# Side-chain changes in a minibinder directed at a Lysinibacillus DUF2785 protein

The target was a DUF2785 domain-containing protein from Lysinibacillus.

Target sequence: MIVEQDLLHPALLNDTLQYCVTDLLDKGIGESESDSVFTRTFTMLLVALILAKDNESDFIEANKIEELTHKLIAYLLAEKDVRGYVLDNGWAHSVAHVSDVIDELVKSPKFNTASFLDILRPLWQMMLQTNYAFIHDEDERLLVPIFTMLEQGLQEQEIITLLSETTEILSAQKAQLDVWHYRILRFNWKSFLKSFYIQTANSPQYVALHQSIADCLKVDK

Starting minibinder sequence: RKFDEDFMVEQAKKFVPDVDEEEIREIIELFDEAADYYDDFDFDNNVDIILRILEDLLRARAER

In silico complex, binder last:
């Protein structure tokens, strides 16, 4: 009887999740080069842990999963501090931590799969930074929920379309950005593509995707 | 793993001196589990931020 589980523990987790979602996940959002990012990114890890527990024990209402989905989309659009490791302060790692939350979110049977692209597009957009070069495996962490989405029914063609669209974005940005900012953008994109290429190698279910990634890598020499 | 439960309980009692110690320990257990599960939940390098989040959660729970 799931109603007679340890009510104190599920009640604690639901209350904690609610406070994280309403007050902590976006505290100071939009600030960069400040300590406020650590509140947001450590809160993300608490949220990821609570979602992992929900995936095992099913104690969060479906409407709260939907509320969290909308909050994460808003977070992805508003977060400006994408630092990984910060000397003397440790891991901020906003891109990696939100990717961990999204991975647990899209594993949930309560997640609305019609929302895959609504969350994937802003997550994907995080790789297209012009002012910060990712050197802390953010590309690999971001790929985790992407593969989970594919396993959960996201169509491969949607990813192939995103790859083509992003190739066009880089071409347009090459004409608009100065060399410094374009080289950062290109580095982030190519690093992501290389990791994606490696992770789709020897995957017979992803042959078309693997070829599409290879084609993207050939375009920007 | 550098999480110290007794230290965290001591700090929590300073934040919310009238809160039920059982509730304090339950929230701290969540943090201990996060530190075990995520290398980035690094207590030694982020103690002040982790304690601030703990304080915020305990105060929110006390108001309920």
């Amino acid at each position: 009887m799931i109603v007679e589980q340890d009510l104190l523990h599920p009640a604690l987790l639901n209350d904690t999740l609610q406070y994280c979602v309403t007050d902590l996940l976006d505290k100071g959002i939009g600030e960069s080069e400040s300590d406020s990012v650590f509140t947001r990114t450590f809160t993300m890890l608490l949220v990821a842990l609570i979602l992992a527990k929900d995936n095992e024990s099913d104690f969060i209402e479906a409407n709260k999963i939907e509320e969290l989905t909308h909050k994460l989309i808003a977070y992805l659009l508003a977060e400006k501090d994408v630092r990984g490791y910060v000397l003397d302060n440790g891991w901020a790692h906003s891109v990696a931590h939100v990717s961990d939350v999204i991975d647990e979110l899209v594993k949930s049977p309560k997640f609305n799969t019609a929302s895959f692209l609504d969350i994937l597009r802003p997550l994907w957009q995080m790789m297209l930074q012009t002012n910060y070069a990712f050197i802390h495996d953010e590309d690999e962490r971001l790929l985790v929920p992407i593969f989970t989405m594919l396993e959960q029914g996201l169509q491969e063609q949607e990813i192939i379309t995103l790859l083509s669209e992003t190739t066009e974005i880089l071409s347009a940005q090459k004409a608009q950005l100065d060399v410094w900012h374009y080289r950062i953008l290109r580095f982030n994109w190519k690093s992501f593509l290389k990791s994606f290429y490696i992770q789709t190698a020897n995957s017979p279910q992803y042959v078309a995707l693997h070829q599409s990634i290879a084609d993207c890598l050939k375009v920007d020499k | 793993r550098k999480f110290d439960e007794d230290f965290m309980v001591e700090q929590a009692k300073k934040f919310v001196p009238d809160v039920d110690e059982e509730e304090i320990r339950e929230i701290i257990e969540l943090f201990d589990e996060a530190a075990d599960y995520y290398d980035d939940f690094d207590f030694d390098n982020n103690v002040d931020i982790i304690l601030r989040i703990l304080e915020d959660l305990l105060r929110a729970r006390a108001e309920r």

Every structure and binding outcome described here was predicted by computation, and none was measured.

## 1. E26D

The change E26D left predicted binding essentially unaltered. Glu26, in the binder's second helix, only grazed target Leu8 and Leu12, and the shorter aspartate was similarly marginal beside target His9 and Leu12. Shortening a peripheral side chain without altering its charge apparently mattered little. The starting sequence remained the template, the best design so far and the basis for the next.

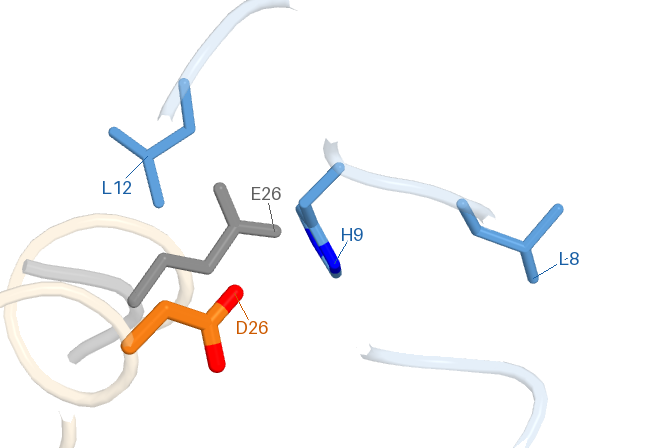
E26D, with the old side chain in gray, the new one in orange and target Leu8, His9 and Leu12 in blue. These views use one predicted model apiece and draw its polar contacts as dashes; some don't hold up in repeat predictions, and the text doesn't count them.

## 2. E26H+Y38E+D40S+L57Y

Predicted binding was weaker with E26H+Y38E+D40S+L57Y, and the template was kept. Asp40, in the loop between the binder's second and third helices, had formed hydrogen bonds to target His93 and His97 and a salt bridge to Arg141. Serine retained only the contact with target Trp91. Binder Glu38 took over the salt bridge but lay near the like charge of target Asp100. Binder His26 settled against target Leu8 and Leu12, while Tyr57 lost the leucine's contacts with target Thr16 and Leu24. Both lost contacts and repulsion may have contributed.

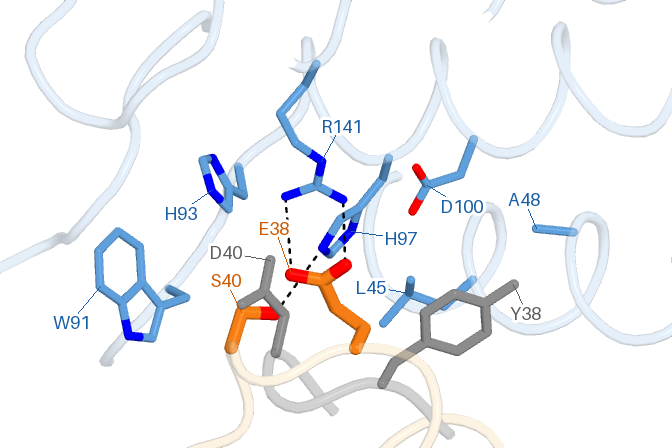
D40S and Y38E near target Leu45, Trp91, His93, His97, Asp100 and Arg141.

## 3. D40I

On its own, D40I was expected to reduce affinity greatly and was discarded. Isoleucine touched target Leu45, but its hydrocarbon side chain could not replace the polar bonds to His93, His97 and Arg141. Binder Asn46 also lost its hydrogen bond to the backbone of target Asn89, suggesting that the disturbance spread along the loop.

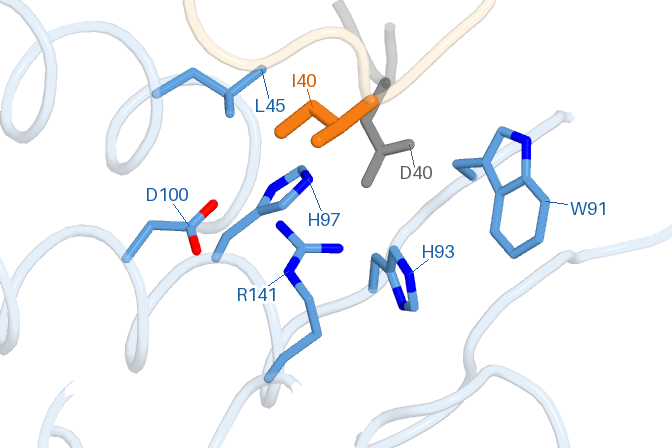
D40I with target Leu45, Trp91, His93, His97, Asp100 and Arg141.

## 4. E26Y+I27Y+E33Y+I49M

The calculation neither favored nor disfavored E26Y+I27Y+E33Y+I49M, so the template stood. Binder Tyr26 and Tyr33 spread over the target's N-terminal region around Leu7, Tyr27 formed a hydrogen bond to target Thr16, and Met49 extended to target Asp35 and Asn89. However, the binder shifted, the salt bridge from its Glu33 to target Lys53 disappeared, and its Leu30 left target Leu49 and Ile50. The gains and losses may have cancelled.

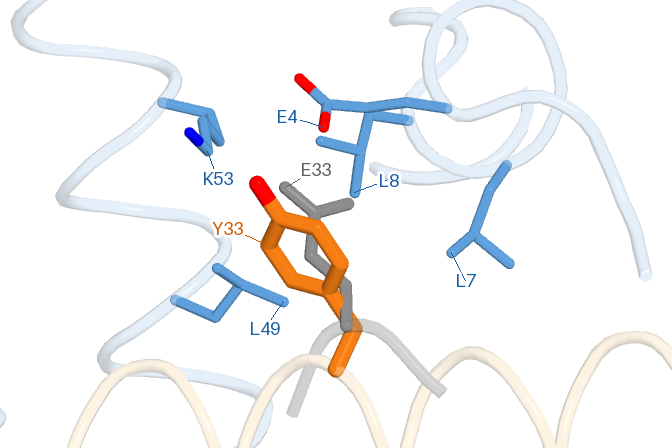
E33Y beside target Glu4, Leu7, Leu8, Leu49 and Lys53.

## 5. F41W

F41W was predicted to diminish binding sharply and was not retained. Phe41 of the binder loop had rested on a hydrophobic patch formed by target Phe42, Leu45 and Leu46. Tryptophan, although larger, no longer reached Leu46. Binder Asp40 lost its hydrogen bond to target His93 and approached the like-charged Asp100, and binder Asn46 lost its bond to target Asn89. The bulkier ring probably displaced the loop.

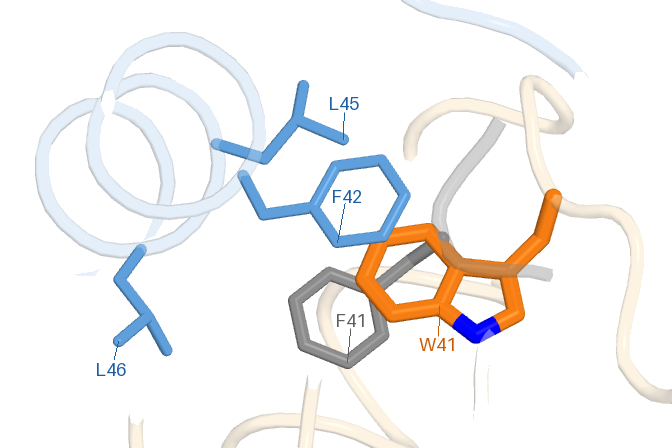
F41W against target Phe42, Leu45 and Leu46.

## 6. E33Q

E33Q was expected to enhance affinity, and this design became the template. In the second helix, Glu33 had touched target Leu49 and formed a salt bridge with Lys53. Neutral glutamine held Lys53 through a hydrogen bond and contacted target Leu8 instead of Leu49. Binder Glu26 also gained hydrogen bonds to the side chain and backbone of target His9, so the benefit may have come partly from a small adjustment of the helix.

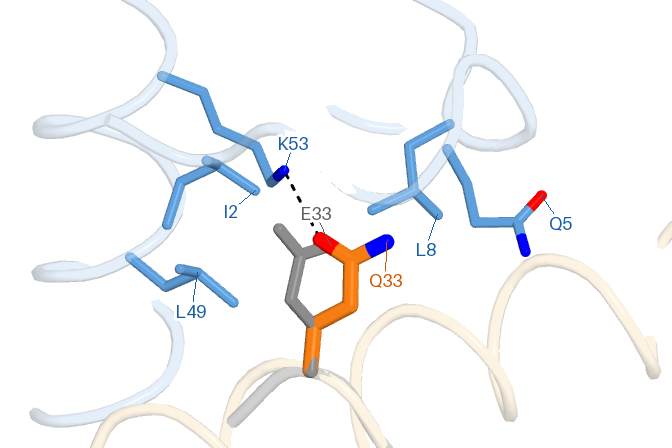
E33Q among target Ile2, Gln5, Leu8, Leu49 and Lys53.

## 7. D42T

The calculation disfavored D42T, which was dropped. At this position in the binder loop, both aspartate and threonine merely brushed target Phe42, so the local contacts did not explain the result. Farther away, binder Glu26 lost its bonds to target His9, while binder Asp40 recovered a salt bridge to target Arg141 that the new template lacked.

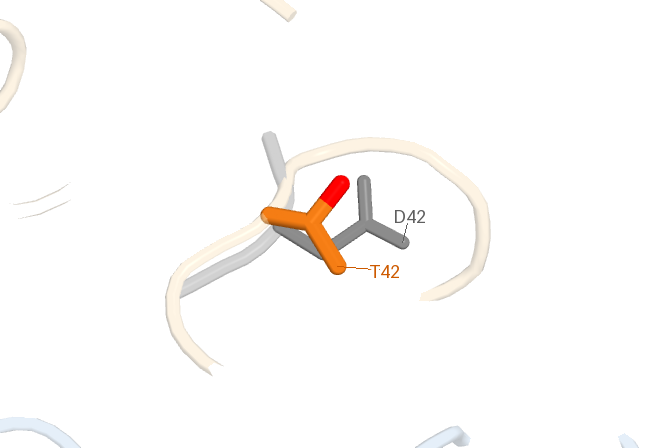
D42T, with no target residue near enough to be drawn.

## 8. E26I+E29K+F41L+R64Q

With E26I+E29K+F41L+R64Q, predicted binding was much weaker, and the template was unchanged. Binder Ile26 kept contact with target Leu12 but gave up the hydrogen bonds to His9. Binder Lys29 withdrew from target Leu8, Leu41 fell short of target Leu46, and the terminal Gln64 left target Tyr19. Every changed position lost something, and none could be singled out as the cause.

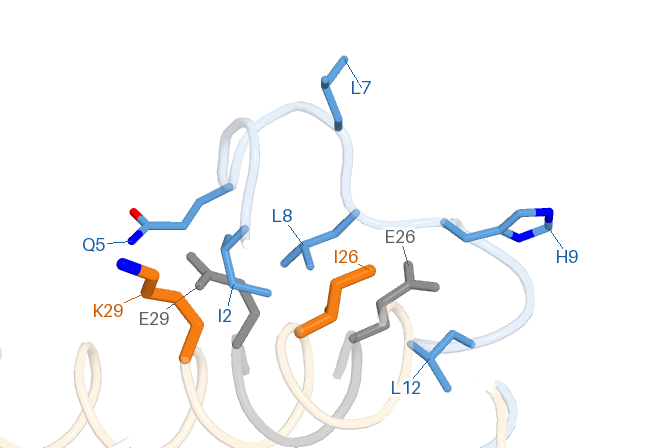
E26I and E29K near target Gln5, Leu7, Leu8, His9 and Leu12.

## 9. D40Y

D40Y was expected to hurt binding severely and was set aside. The ring lay against target Leu45 and His97 without reproducing the aspartate's hydrogen bonds to His93 and His97. Binder Ala34 gained contacts with target Leu45 and Leu49, as it had with D40I, but added nonpolar contact again seemed insufficient to replace the polar bonds.

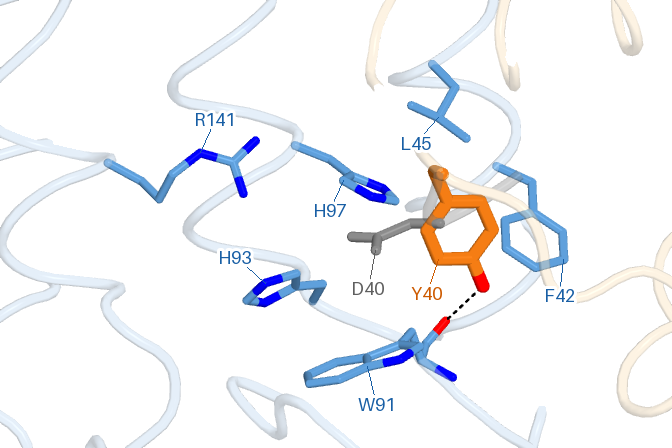
D40Y with target Phe42, Leu45, Trp91, His93, His97 and Arg141.

## 10. Q33E+D40E+F41E+R64K

Q33E+D40E+F41E+R64K was strongly disfavored by the calculation and was not carried forward. Binder Glu41 abandoned target Phe42, Leu45 and Leu46 for Trp91, consistent with the cost of placing a charge on a hydrophobic surface. Binder Glu40 kept a hydrogen bond to target His97 but not to His93, and Q33E undid the earlier favorable change. Salt bridges from binder Glu33 to target Lys53 and from binder Lys64 to target Asp15 evidently did not compensate.

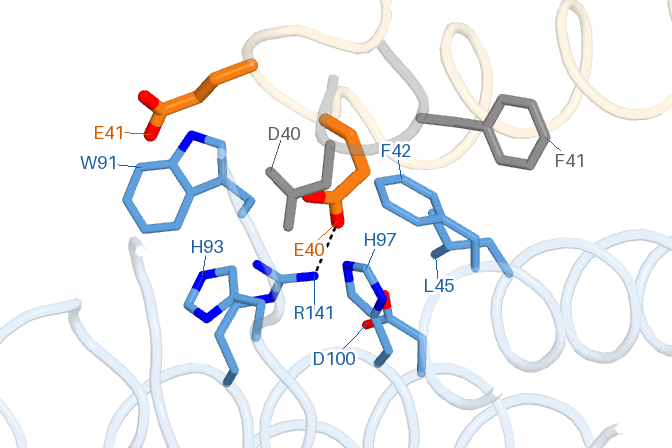
D40E and F41E beside target Phe42, Leu45, Trp91, His93 and His97.

## 11. F41W

Repeated on the template containing Gln33, F41W was again expected to reduce affinity greatly and was rejected. As before, contact with target Leu46 disappeared, binder Asp40 approached target Asp100, and binder Asn46 lost its bond to the backbone of target Asn89. This recurrence supported the inference that tryptophan fitted the site poorly.

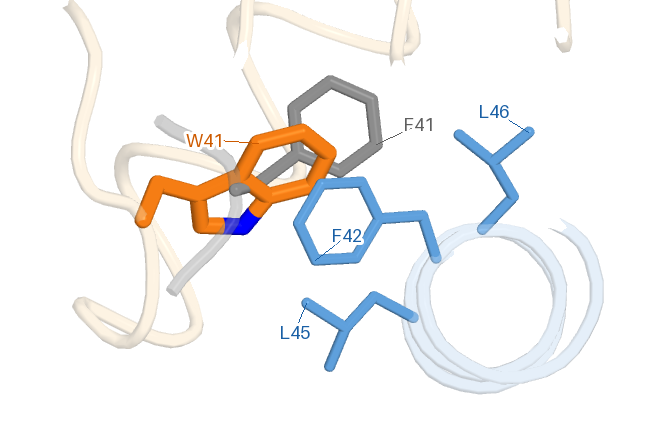
F41W and the surrounding target residues Phe42, Leu45 and Leu46.

## 12. I27L+D40E+I49T+L57I

I27L+D40E+I49T+L57I was predicted to diminish binding markedly, leaving the template in place. Binder Glu40 preserved the hydrogen bonds to target His93 and His97 and paired with Arg141, though it left Trp91. Binder Thr49 still touched target Phe38 and Phe42. Elsewhere, binder Leu27 scarcely reached target Leu12, Ile57 lost target Thr16 and Tyr19, and Phe41 lost target Leu46. Several largely conservative changes may together have loosened the hydrophobic fit.

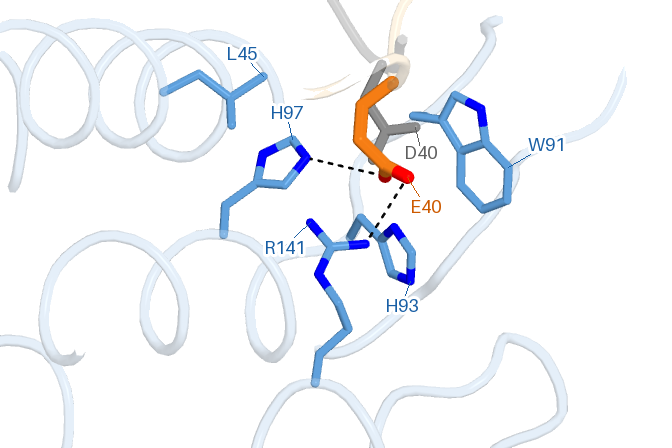
D40E near target Leu45, Trp91, His93, His97 and Arg141.

## 13. Q33R+D40R+F41L+I53Y

Predicted binding was stronger with Q33R+D40R+F41L+I53Y, and all four changes entered the template. In the binder's third helix, Tyr53 kept the isoleucine's contacts with target Thr39 and Phe42 and added hydrogen bonds to the side chain and backbone of Thr43. Binder Arg33 traded the hydrogen bond to target Lys53 for a salt bridge with Glu4.

The loop changes looked less suitable. Binder Arg40 lost the hydrogen bonds to the target histidines and lay beside the like charge of Arg141, while binder Leu41 touched only target Phe42. Gains in the helices may have outweighed costs in the loop, but this design alone could not separate them.

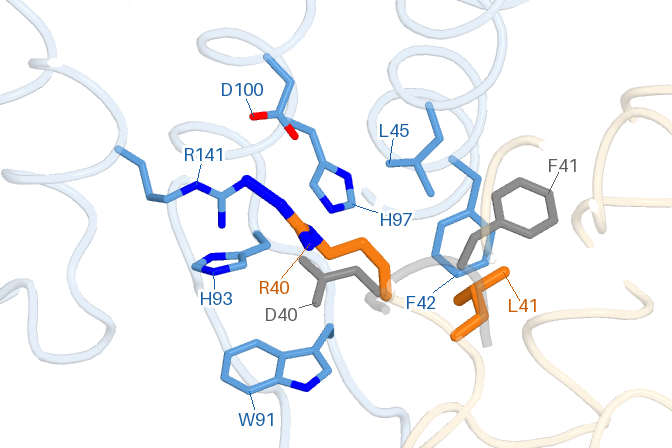
D40R and F41L with target Phe42, Leu45, His93, His97, Asp100 and Arg141.

## 14. Y53I

The reversion Y53I was expected to hurt binding greatly, so Tyr53 stayed. Isoleucine still contacted target Thr39 and Phe42 but no longer reached Thr43. This design isolated position 53 and showed that the template depended heavily on the tyrosine, probably because it combined a broad ring with a hydroxyl long enough in reach to bond to Thr43.

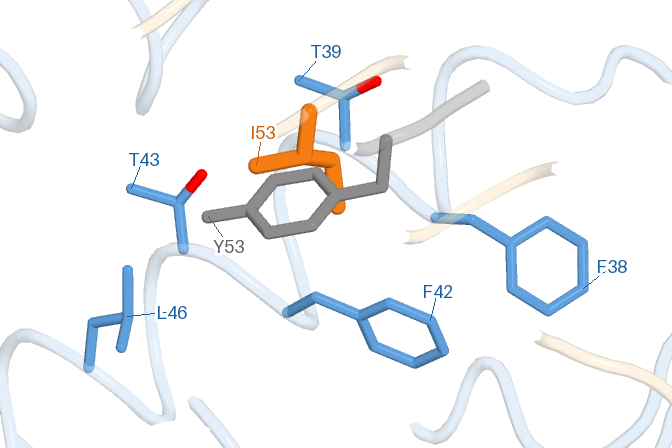
Y53I among target Phe38, Thr39, Phe42, Thr43 and Leu46.

## 15. D56Y

The calculation strongly disfavored D56Y, and the template was retained. Asp56, a turn beyond Tyr53 in the binder helix, had formed a salt bridge with target Lys27 and a hydrogen bond with Thr39. Tyrosine leaned against Lys27 but made neither bond. This site appeared to suit a compact acidic group better than a large neutral ring.

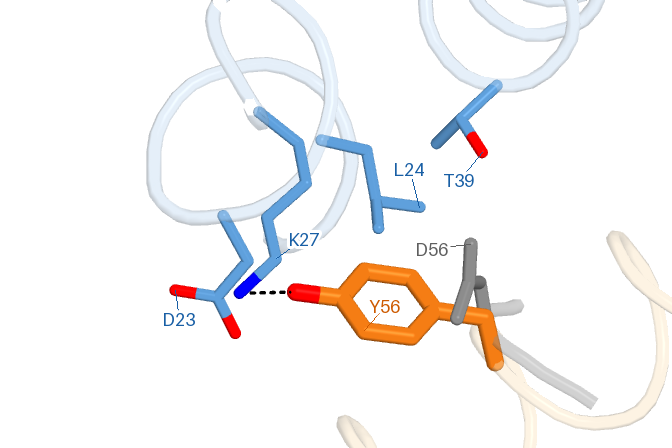
D56Y beside target Asp23, Leu24, Lys27 and Thr39.

## 16. E29D+L30K+D44Q+I50T

Predicted binding was far weaker for E29D+L30K+D44Q+I50T, which was discarded. The binder could not be placed reliably on the target, so its new contacts were unknown. In the template, Leu30 had nestled among target Leu12, Leu13, Thr16 and Leu46, whereas Glu29 touched only target Leu7, and Asp44 and Ile50 were marginal. A lysine charge in the largely nonpolar site of Leu30 was a plausible cause, although it was not tested alone.

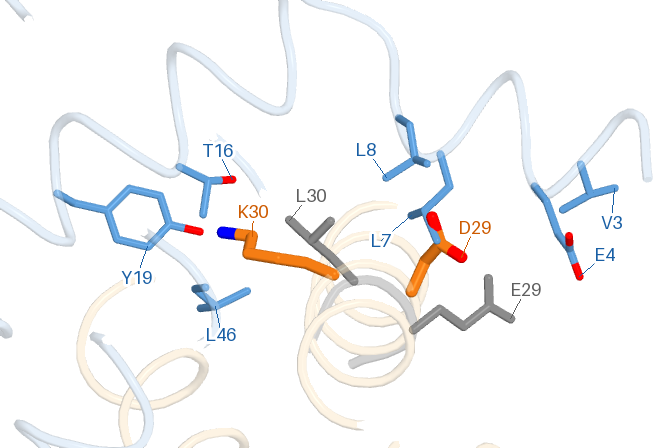
L30K and E29D superimposed on the template's pose, with target Val3, Glu4, Leu7, Leu8, Thr16, Tyr19 and Leu46.

## The resulting binder and the target's preferences

Design 13 was the best overall. It differed from the starting sequence by E33R+D40R+F41L+I53Y, its predicted binding was stronger, and its interface was modelled with confidence.

Final sequence: RKFDEDFMVEQAKKFVPDVDEEEIREIIELFDRAADYYDRLDFDNNVDIILRYLEDLLRARAER

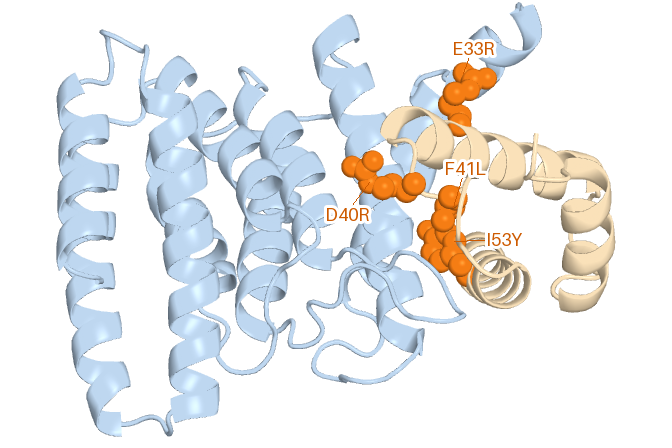
The whole final complex, with the target in pale blue, the binder in pale orange and side chains that differ from the start as orange spheres.

The predictions most clearly favored two residues in the binder's third helix: a tyrosine at 53, lying against target Phe42 and bonding to Thr43, and an aspartate at 56, engaging target Lys27 and Thr39. Leucines at binder positions 30 and 57 covered nonpolar surface around target Leu12, Tyr19 and Leu46, although support for keeping them came only from combined changes. At binder position 33, glutamine was favored over glutamate, and an arginine paired with target Glu4 was compatible with the best design.

In the binder loop, the predictions generally favored Asp40 against the target histidines and Phe41 on the hydrophobic patch. Arg40 and Leu41 were accepted only alongside Arg33 and Tyr53 and were never shown to help by themselves. The calculations argued against isoleucine or tyrosine at 40, tryptophan at 41, threonine at 42 and tyrosine at 56, and, less certainly, against charged side chains at 30 or 41.